Reshaping a nanobody against RcsC

The starting design is a 125-residue nanobody, modelled against the sensor histidine kinase RcsC from Bacteroidota. The target sequence may cover just one domain.

Target: MRELLFTDFSSSSGGKIYNWAGKTILIAEDTDCSFLYLKTVLRNTAASILWASTGQEAINLVREHKEIDVILMDINMPGISGFEATVGIHSIRPSIPVIAQTAYVHDNEVELCYASGCIDYIPKPIDKNLLLEKLSVFLGAGVPKPQKEISG

Starting nanobody: QVQLQESGGGLVQPGGSLRLSCAASGLTDSIYAMGWFRQAPGKEREFVAMIVPSGGRADYADSVKGRFTISRDNGKNTVYLQMDSLKPEDTAVYYCAANEYDENGRPRLGIYASWGQGTQVTVSS

The predicted pose of the binder on its target:
């Protein structure tokens, strides 16, 4: 009977380490599963995470929390759209960068993201490394992971 | 700089219609998107609708979807807000606003930079 070796996934983490201690990310995402995925992607960054499950909740959290550094906004939430939410957020604090999460990358959807005030977008399904790269613009550059593997 | 002038406000009965206009002048080539906002007495200014130059793609506040329609004329210097099935809750001063390109061809971050002086819409029962 042949023994199977398990592949270590640590080398697939994109090759960078991010330290965002003292930074706060607001995630606007209407489903627990999607939010949990994003929280897991961000777990080793030391960033503080706030969660809004509706666009209106995202606006309310911006009003209550001056420490928010960046918002990851799902455009397609029930109730008010992520576009309306982004406009509302910027009426309160125009300087907060908002990155749209969008299922549609056609020119019209991207134009509407920018017209609402988003600084950038990320297509769904969200790629972990692309997300970290886009957030790093606002939260701090990553450093290369040590390339040398310590054996035994 | 861009200057915006609203017109078309007035008094209307519930269920009625109004059409607002916003004429843009000045450096209008810098305009990326135009929109309408409103402010009722004692309340914060809120988003109503916006329209982008390519294809006339628009977005609306949830409270006005299906009742209001934003459009642009062929000259791209005038934006309209057709308001149908008006309710007393729509009573407000309506402001036209413009978002402008930065030097990289993107909307300025988070800012509708140019605003009109507003036009009053009153829906009285």
């Amino acid at each position: 009977m042949r023994e199977l070796l398990f592949t270590d996934f640590s080398s697939s983490s994109g090759g960078k380490i991010y330290n965002w201690a003292g930074k706060t990310i607001l995630i606007a995402e209407d489903t627990d599963c999607s939010f949990l995925y994003l929280k897991t992607v961000l777990r080793n960054t030391a960033a503080s995470i706030l969660w809004a499950s509706t666009g209106q909740e995202a606006i309310n959290l911006v009003r209550e929390h001056k420490e928010i550094d960046v918002i990851l906004m799902d455009i397609n939430m029930p109730g008010i759209s992520g576009f309306e939410a982004t406009v509302g957020i910027h009426s309160i604090r125009p300087s907060i960068p908002v990155i749209a999460q969008t299922a549609y990358v056609h020119d019209n959807e991207v134009e509407l993201c920018y017209a609402s005030g988003c600084i950038d977008y990320i297509p769904k399904p969200i790629d972990k490394n692309l997300l970290l790269e886009k957030l790093s613009v606002f939260l701090g550059a990553g450093v290369p992971k040590p390339q040398k593997e310590i054996s035994g | 700089q861009v200057q915006l002038q609203e017109s078309g406000g007035g008094l209307v009965q519930p269920g009625g219609s109004l059409r607002l206009s916003c004429a843009a002048s000045g450096l209008t080539d810098s305009i990326y998107a135009m929109g309408w906002f409103r402010q009722a007495p004692g309340k914060e200014r809120e988003f109503v609708a916006m329209i982008v130059p390519s294809g006339g793609r628009a977005d609306y506040a949830d409270s006005v979807k299906g009742r209001f329609t934003i459009s642009r004329d062929n000259g791209k210097n005038t934006v309209y807000l057709q308001m149908d099935s008006l309710k007393p809750e729509d009573t407000a001063v309506y402001y036209c606003a413009a978002n402008e390109y930065d030097e990289n061809g993107r909307p300025r971050l988070g800012i509708y930079a140019s605003w009109g002086q507003g036009t009053q819409v009153t829906v009285s029962s």

Residues are numbered sequentially along each chain, not by an antibody scheme. All structures and changes in binding here are computed, and none has been confirmed by measurement.

The nanobody lies across a largely helical surface. Its Y32, in CDR1, hydrogen-bonds to the backbone of target E111 and rests on Y114 and A115. CDR2 covers the target's F83 and L112, while CDR3 reaches toward the loop bearing target I119. From the framework, F37 and F47 meet target V87, and E44 forms a salt bridge with target R63. Each mutant carries swaps in the nanobody and is compared with the current lead, at first the starting design.

Q: What does D59E/Y112K, spanning CDR2 and CDR3, do?

A: It is expected to reduce affinity. The nanobody's D59 hydrogen-bonds to target S81 beside F83 and L112, and its Y112 bonds to the backbone of target A115. The mutant cannot be placed reliably. A longer acid could overshoot the serine, or lysine could miss tyrosine's bond, but the two effects can't be separated.

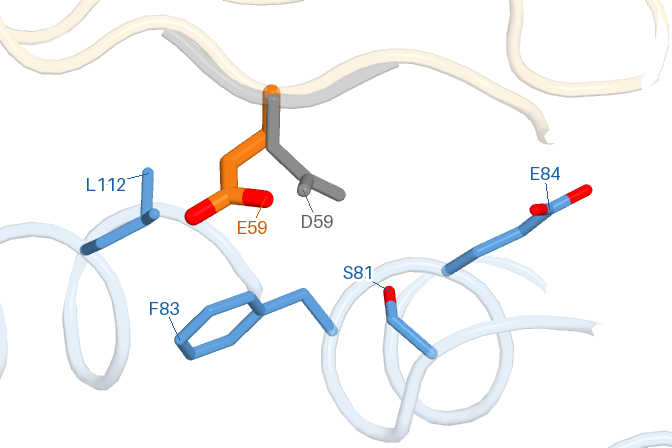
D59E overlaid on the earlier pose near target S81, F83 and L112, with the old side chain gray, the new one orange and target residues blue. Dashes in these pictures mark polar contacts in a single prediction; only those that persist from model to model count as bonds in the text.

Q: How does V52H/P107I, in the same two loops, fare?

A: Lower affinity is expected, and the binding position becomes uncertain. V52 sits against target E111 and L112, and P107 against target Y114. Histidine is bigger and more polar than valine, while isoleucine gives up proline's backbone restraint. Either could be responsible.

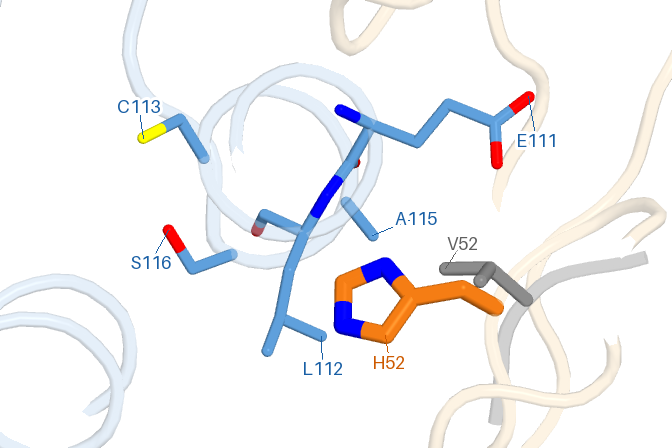
V52H laid onto the earlier pose, with target E111, L112 and A115.

Q: What about Y32Q/G110K, in CDR1 and CDR3?

A: This pair is expected to reduce affinity, with no dependable model of the complex. Glutamine removes the ring that covers target Y114 and A115. Lysine adds bulk and charge where G110 only grazes target H90, P94 and G117.

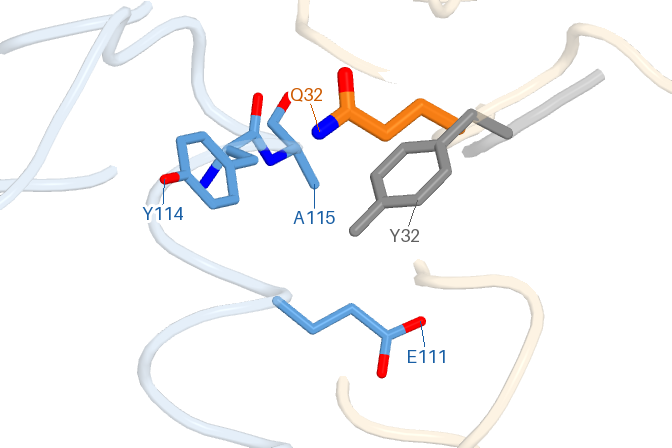
Y32Q beside target E111, Y114 and A115.

Q: What happens with Y32H/P107V?

A: Affinity is expected to fall, and the placement is unclear. Both original residues touch target Y114. Histidine keeps a ring but lacks tyrosine's reach toward the backbone of target E111, and valine may loosen CDR3. Neither swap can be blamed individually.

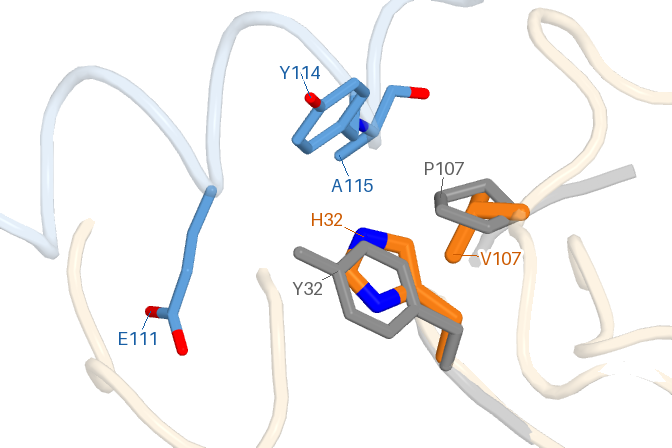
Y32H and P107V overlaid on the earlier pose, near target E111, Y114 and A115.

Q: What does G110S do on its own?

A: It is expected to reduce affinity, leaving no trustworthy bound arrangement. Glycine's faint contacts with target H90, P94 and G117 hardly explain that. With both serine and lysine mutants faring poorly, this spot may lack room for a side chain or need a backbone shape that favors glycine.

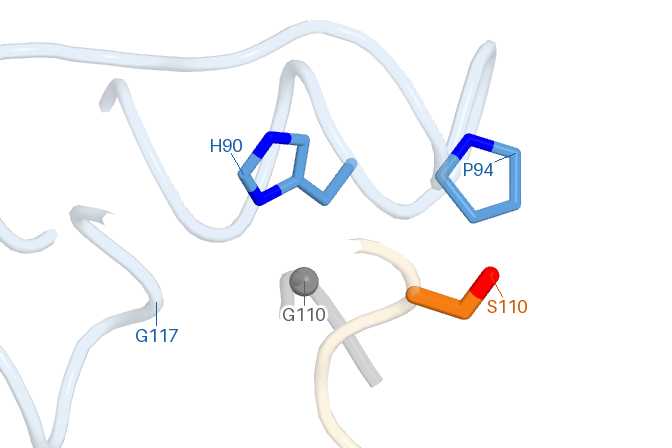
G110S with target H90, P94 and G117.

Q: How does N99K, in CDR3, compare?

A: It is expected to enhance affinity, and becomes the current lead. Asparagine only brushes target Y114 and A115, whereas lysine packs against A115, plausibly using the hydrocarbon part of its longer side chain. The nanobody's I111 also gains contact with target H90.

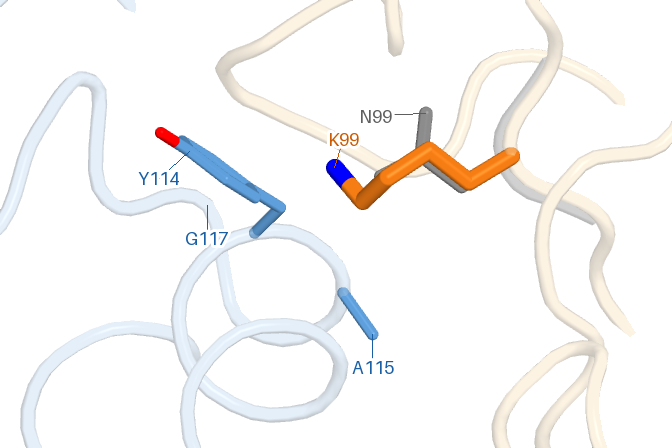
N99K next to target Y114, A115 and G117.

Q: What is the effect of S54R, in CDR2?

A: A large reduction in affinity is expected. In the current lead, S54 hydrogen-bonds to target N108 and E111. Arginine might seem a natural partner for glutamate, but the mutant finds no convincing position. It may simply be too long for a spot that serine fits.

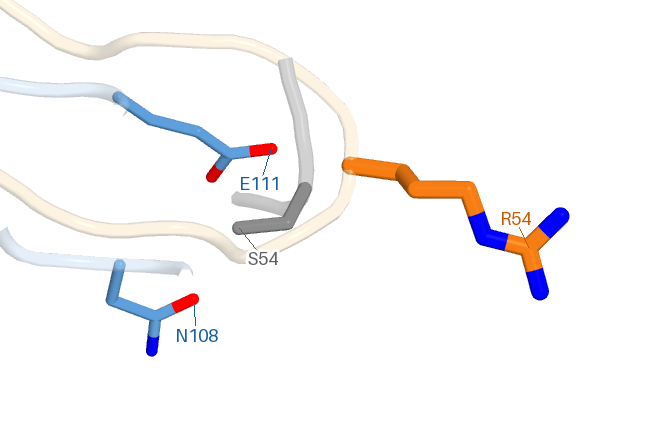
S54R superimposed on the earlier pose, with target N108 and E111.

Q: And M50N, in the same loop?

A: This swap is expected to reduce affinity sharply, and how the mutant would sit is unresolved. Methionine lies against target F83, L112, A115 and S116, a mostly nonpolar patch. Short, polar asparagine probably cannot fill it and has few partners there to replace water.

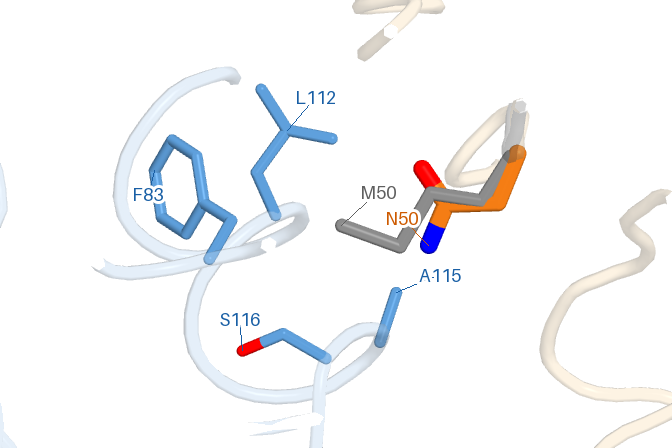
M50N laid onto the earlier pose among target F83, L112, A115 and S116.

Q: Where does R57N/Y112M, in CDR2 and CDR3, land?

A: It is expected to reduce affinity greatly, with no reliable docking. R57 lies along target N108 and L112 and forms a salt bridge with target E109. Asparagine gives up that charge, and methionine has no hydroxyl to offer the backbone of target A115. This pair alone cannot show which matters more.

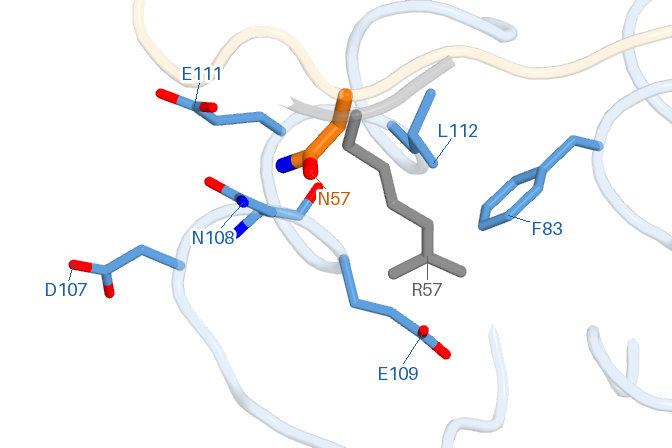
R57N overlaid on the earlier pose, near target N108, E109 and L112.

Q: What if the charge at 99 is reversed, with K99E?

A: Affinity is expected to drop steeply, and the complex no longer models convincingly. Lysine packs on target A115. Glutamate, like the original asparagine, offers less hydrocarbon, and its negative charge may also be unwelcome near the backbone carbonyls at the end of that helix.

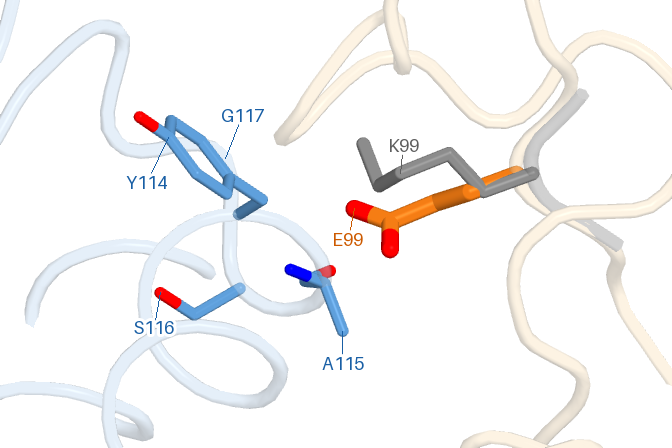
K99E superimposed on the earlier pose, with target Y114, A115, S116 and G117.

Q: What comes of D59Y, in CDR2?

A: It is expected to reduce affinity by a wide margin, leaving the binding position in doubt. Aspartate bonds to target S81 while tucked against F83. Tyrosine could in principle stack with phenylalanine, but its bulk probably crowds the site and displaces that bond.

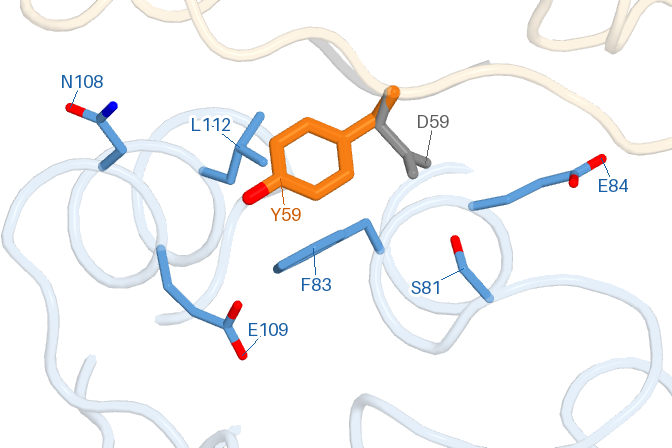
D59Y laid onto the earlier pose, near target S81, F83 and L112.

Q: What does L109P do in CDR3?

A: It is expected to enhance affinity greatly, and joins K99 in the current lead. Both leucine and proline pack against target I119, so the visible gains are elsewhere. The nanobody's G110 now makes a backbone-to-backbone hydrogen bond with target G117, and its D59 regains contact with target L112, absent in the previous lead. Proline may hold CDR3 in a shape that presents its backbone to the target loop.

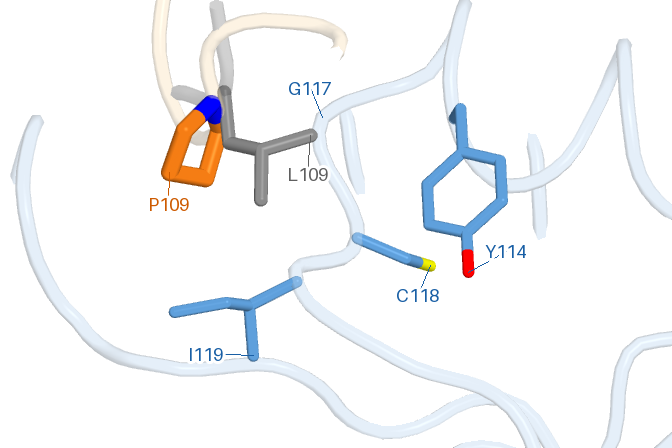
L109P beside target G117, C118 and I119.

Q: How does Y32R/D59A, in CDR1 and CDR2, turn out?

A: Much lower affinity is expected, with no credible bound model. Arginine replaces the tyrosine that lies on target E111, Y114 and A115, and alanine cannot keep aspartate's bond to target S81. Two polar anchors change together, so their shares are unknown.

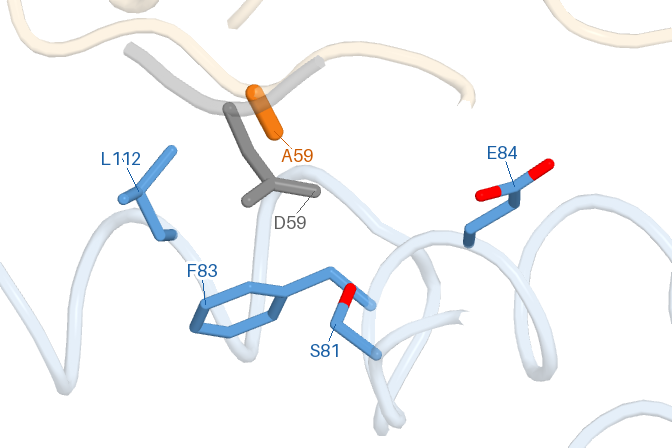
D59A with target S81, F83, E84 and L112.

Q: Does I111V, in CDR3, make a difference?

A: It is expected to leave affinity about the same, so the current lead keeps isoleucine. Both side chains rest on target H90 and P94, suggesting that the extra carbon adds little.

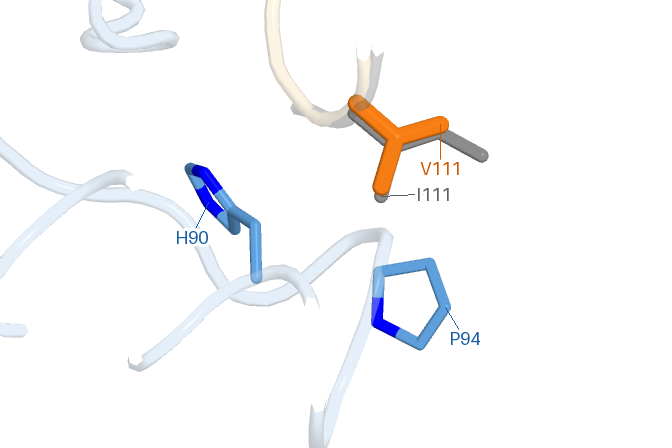
I111V against target H90 and P94.

Q: What follows from P109Y?

A: This swap is expected to reduce affinity. Tyrosine still touches target I119, but the nanobody's D59 loses contact with target L112. Since leucine, proline and tyrosine all reach I119, proline's advantage more likely comes from loop shape than from that contact.

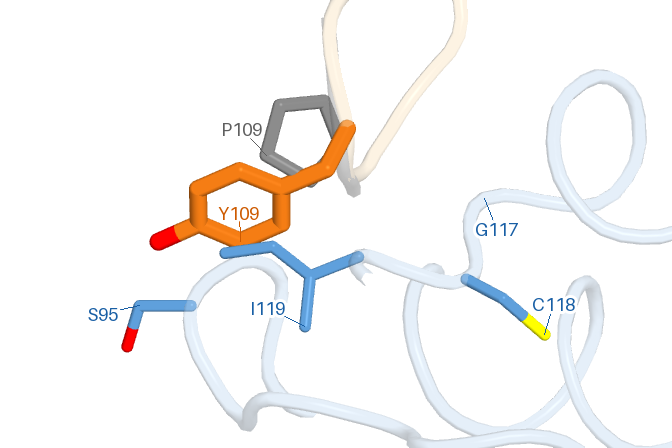
P109Y near target G117, C118 and I119.

Q: What about R57A by itself?

A: Little change in affinity is expected, and the current lead stays. Here arginine no longer makes its salt bridge to target E109, and alanine preserves the packing on target N108 and L112. The long charged tip seems dispensable in this setting. That casts suspicion on Y112M in the earlier pair, although both the lead and the replacement at 57 were different.

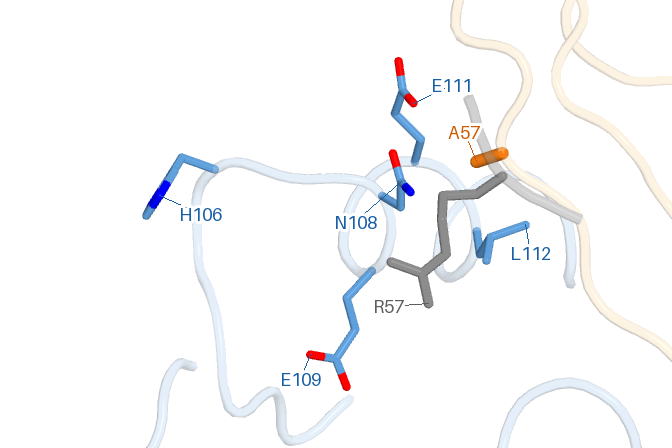
R57A with target N108, E109 and L112.

Q: How does the neighboring G56N do?

A: Affinity is expected to hold roughly steady, and the swap is not kept. Neither residue touches the target consistently. The nanobody's Y112 gains packing on target A115 while its D59 loses contact with target L112, changes that may offset each other.

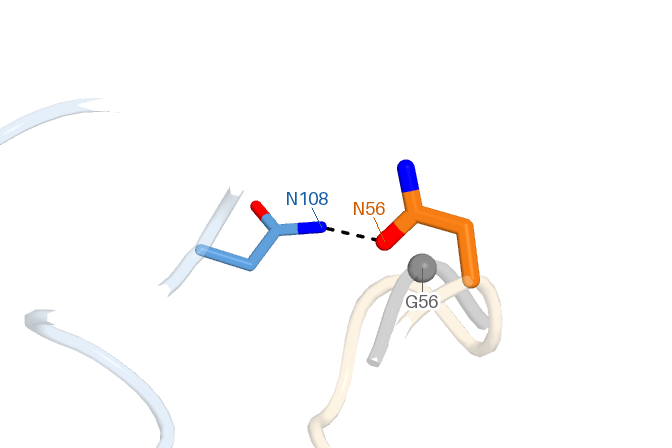
G56N shown with target N108.

Q: What does G55S/R57A, both in CDR2, do?

A: It is expected to enhance affinity, and becomes the current lead. Glycine at 55 has no lasting contact, but serine hydrogen-bonds to target E111. A57 keeps the packing on target N108 and L112, and the nanobody's Y112 adds packing on target A115. Because R57A alone changes little, serine is the likely contributor, though it is never tried without the alanine.

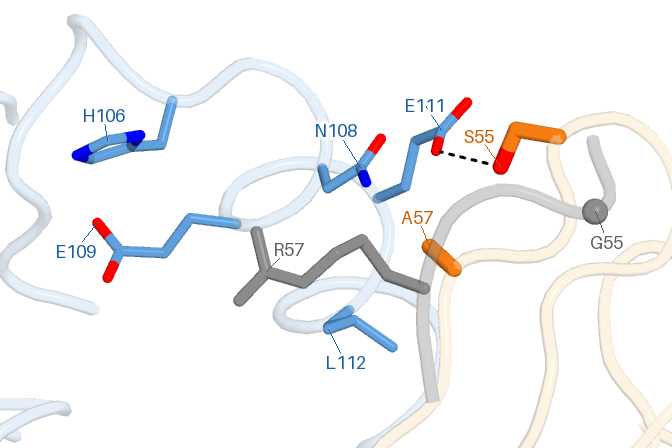
G55S and R57A near target N108, E109, E111 and L112.

The best design overall is G55S/R57A/N99K/L109P. Its interface is modelled with confidence, and its affinity is expected to be far higher than that of the start.

Final nanobody: QVQLQESGGGLVQPGGSLRLSCAASGLTDSIYAMGWFRQAPGKEREFVAMIVPSSGAADYADSVKGRFTISRDNGKNTVYLQMDSLKPEDTAVYYCAAKEYDENGRPRPGIYASWGQGTQVTVSS

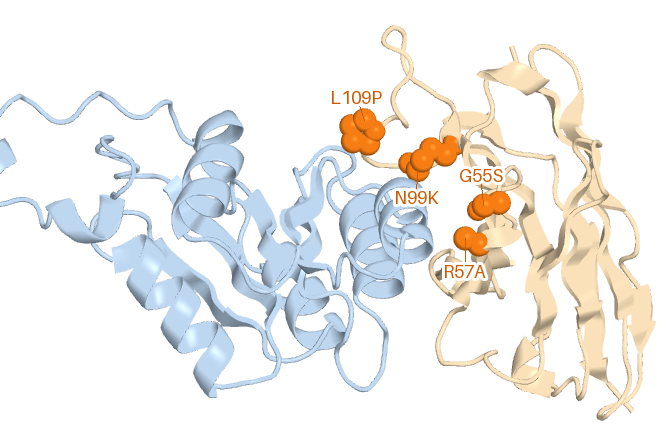
The final complex, with the target pale blue, the nanobody pale orange and side chains that differ from the start as orange spheres.

So what does this target want? The predictions favor nonpolar cover over its F83, L112 and A115, supplied by the nanobody's M50 with help from K99 on A115. They also favor well-placed hydrogen bonds around that patch: a short acid at 59 for target S81, a small hydroxyl at 55 for target E111, and tyrosines at 32 and 112 for the backbones of target E111 and A115. The case for those tyrosines, as for V52 and P107, rests on contacts and double mutants. The framework's F37, F47, E44 and D62 also touch the target but go untested.

In CDR3, the predictions favor proline at 109 followed by glycine, an arrangement that pairs the nanobody's backbone with target G117. Position 111 accepts isoleucine or valine, 56 tolerates asparagine, and alanine suffices at 57. They argue against bulky side chains at 54 and 59, a short polar one at 50, an acid at 99, and even a small side chain at 110.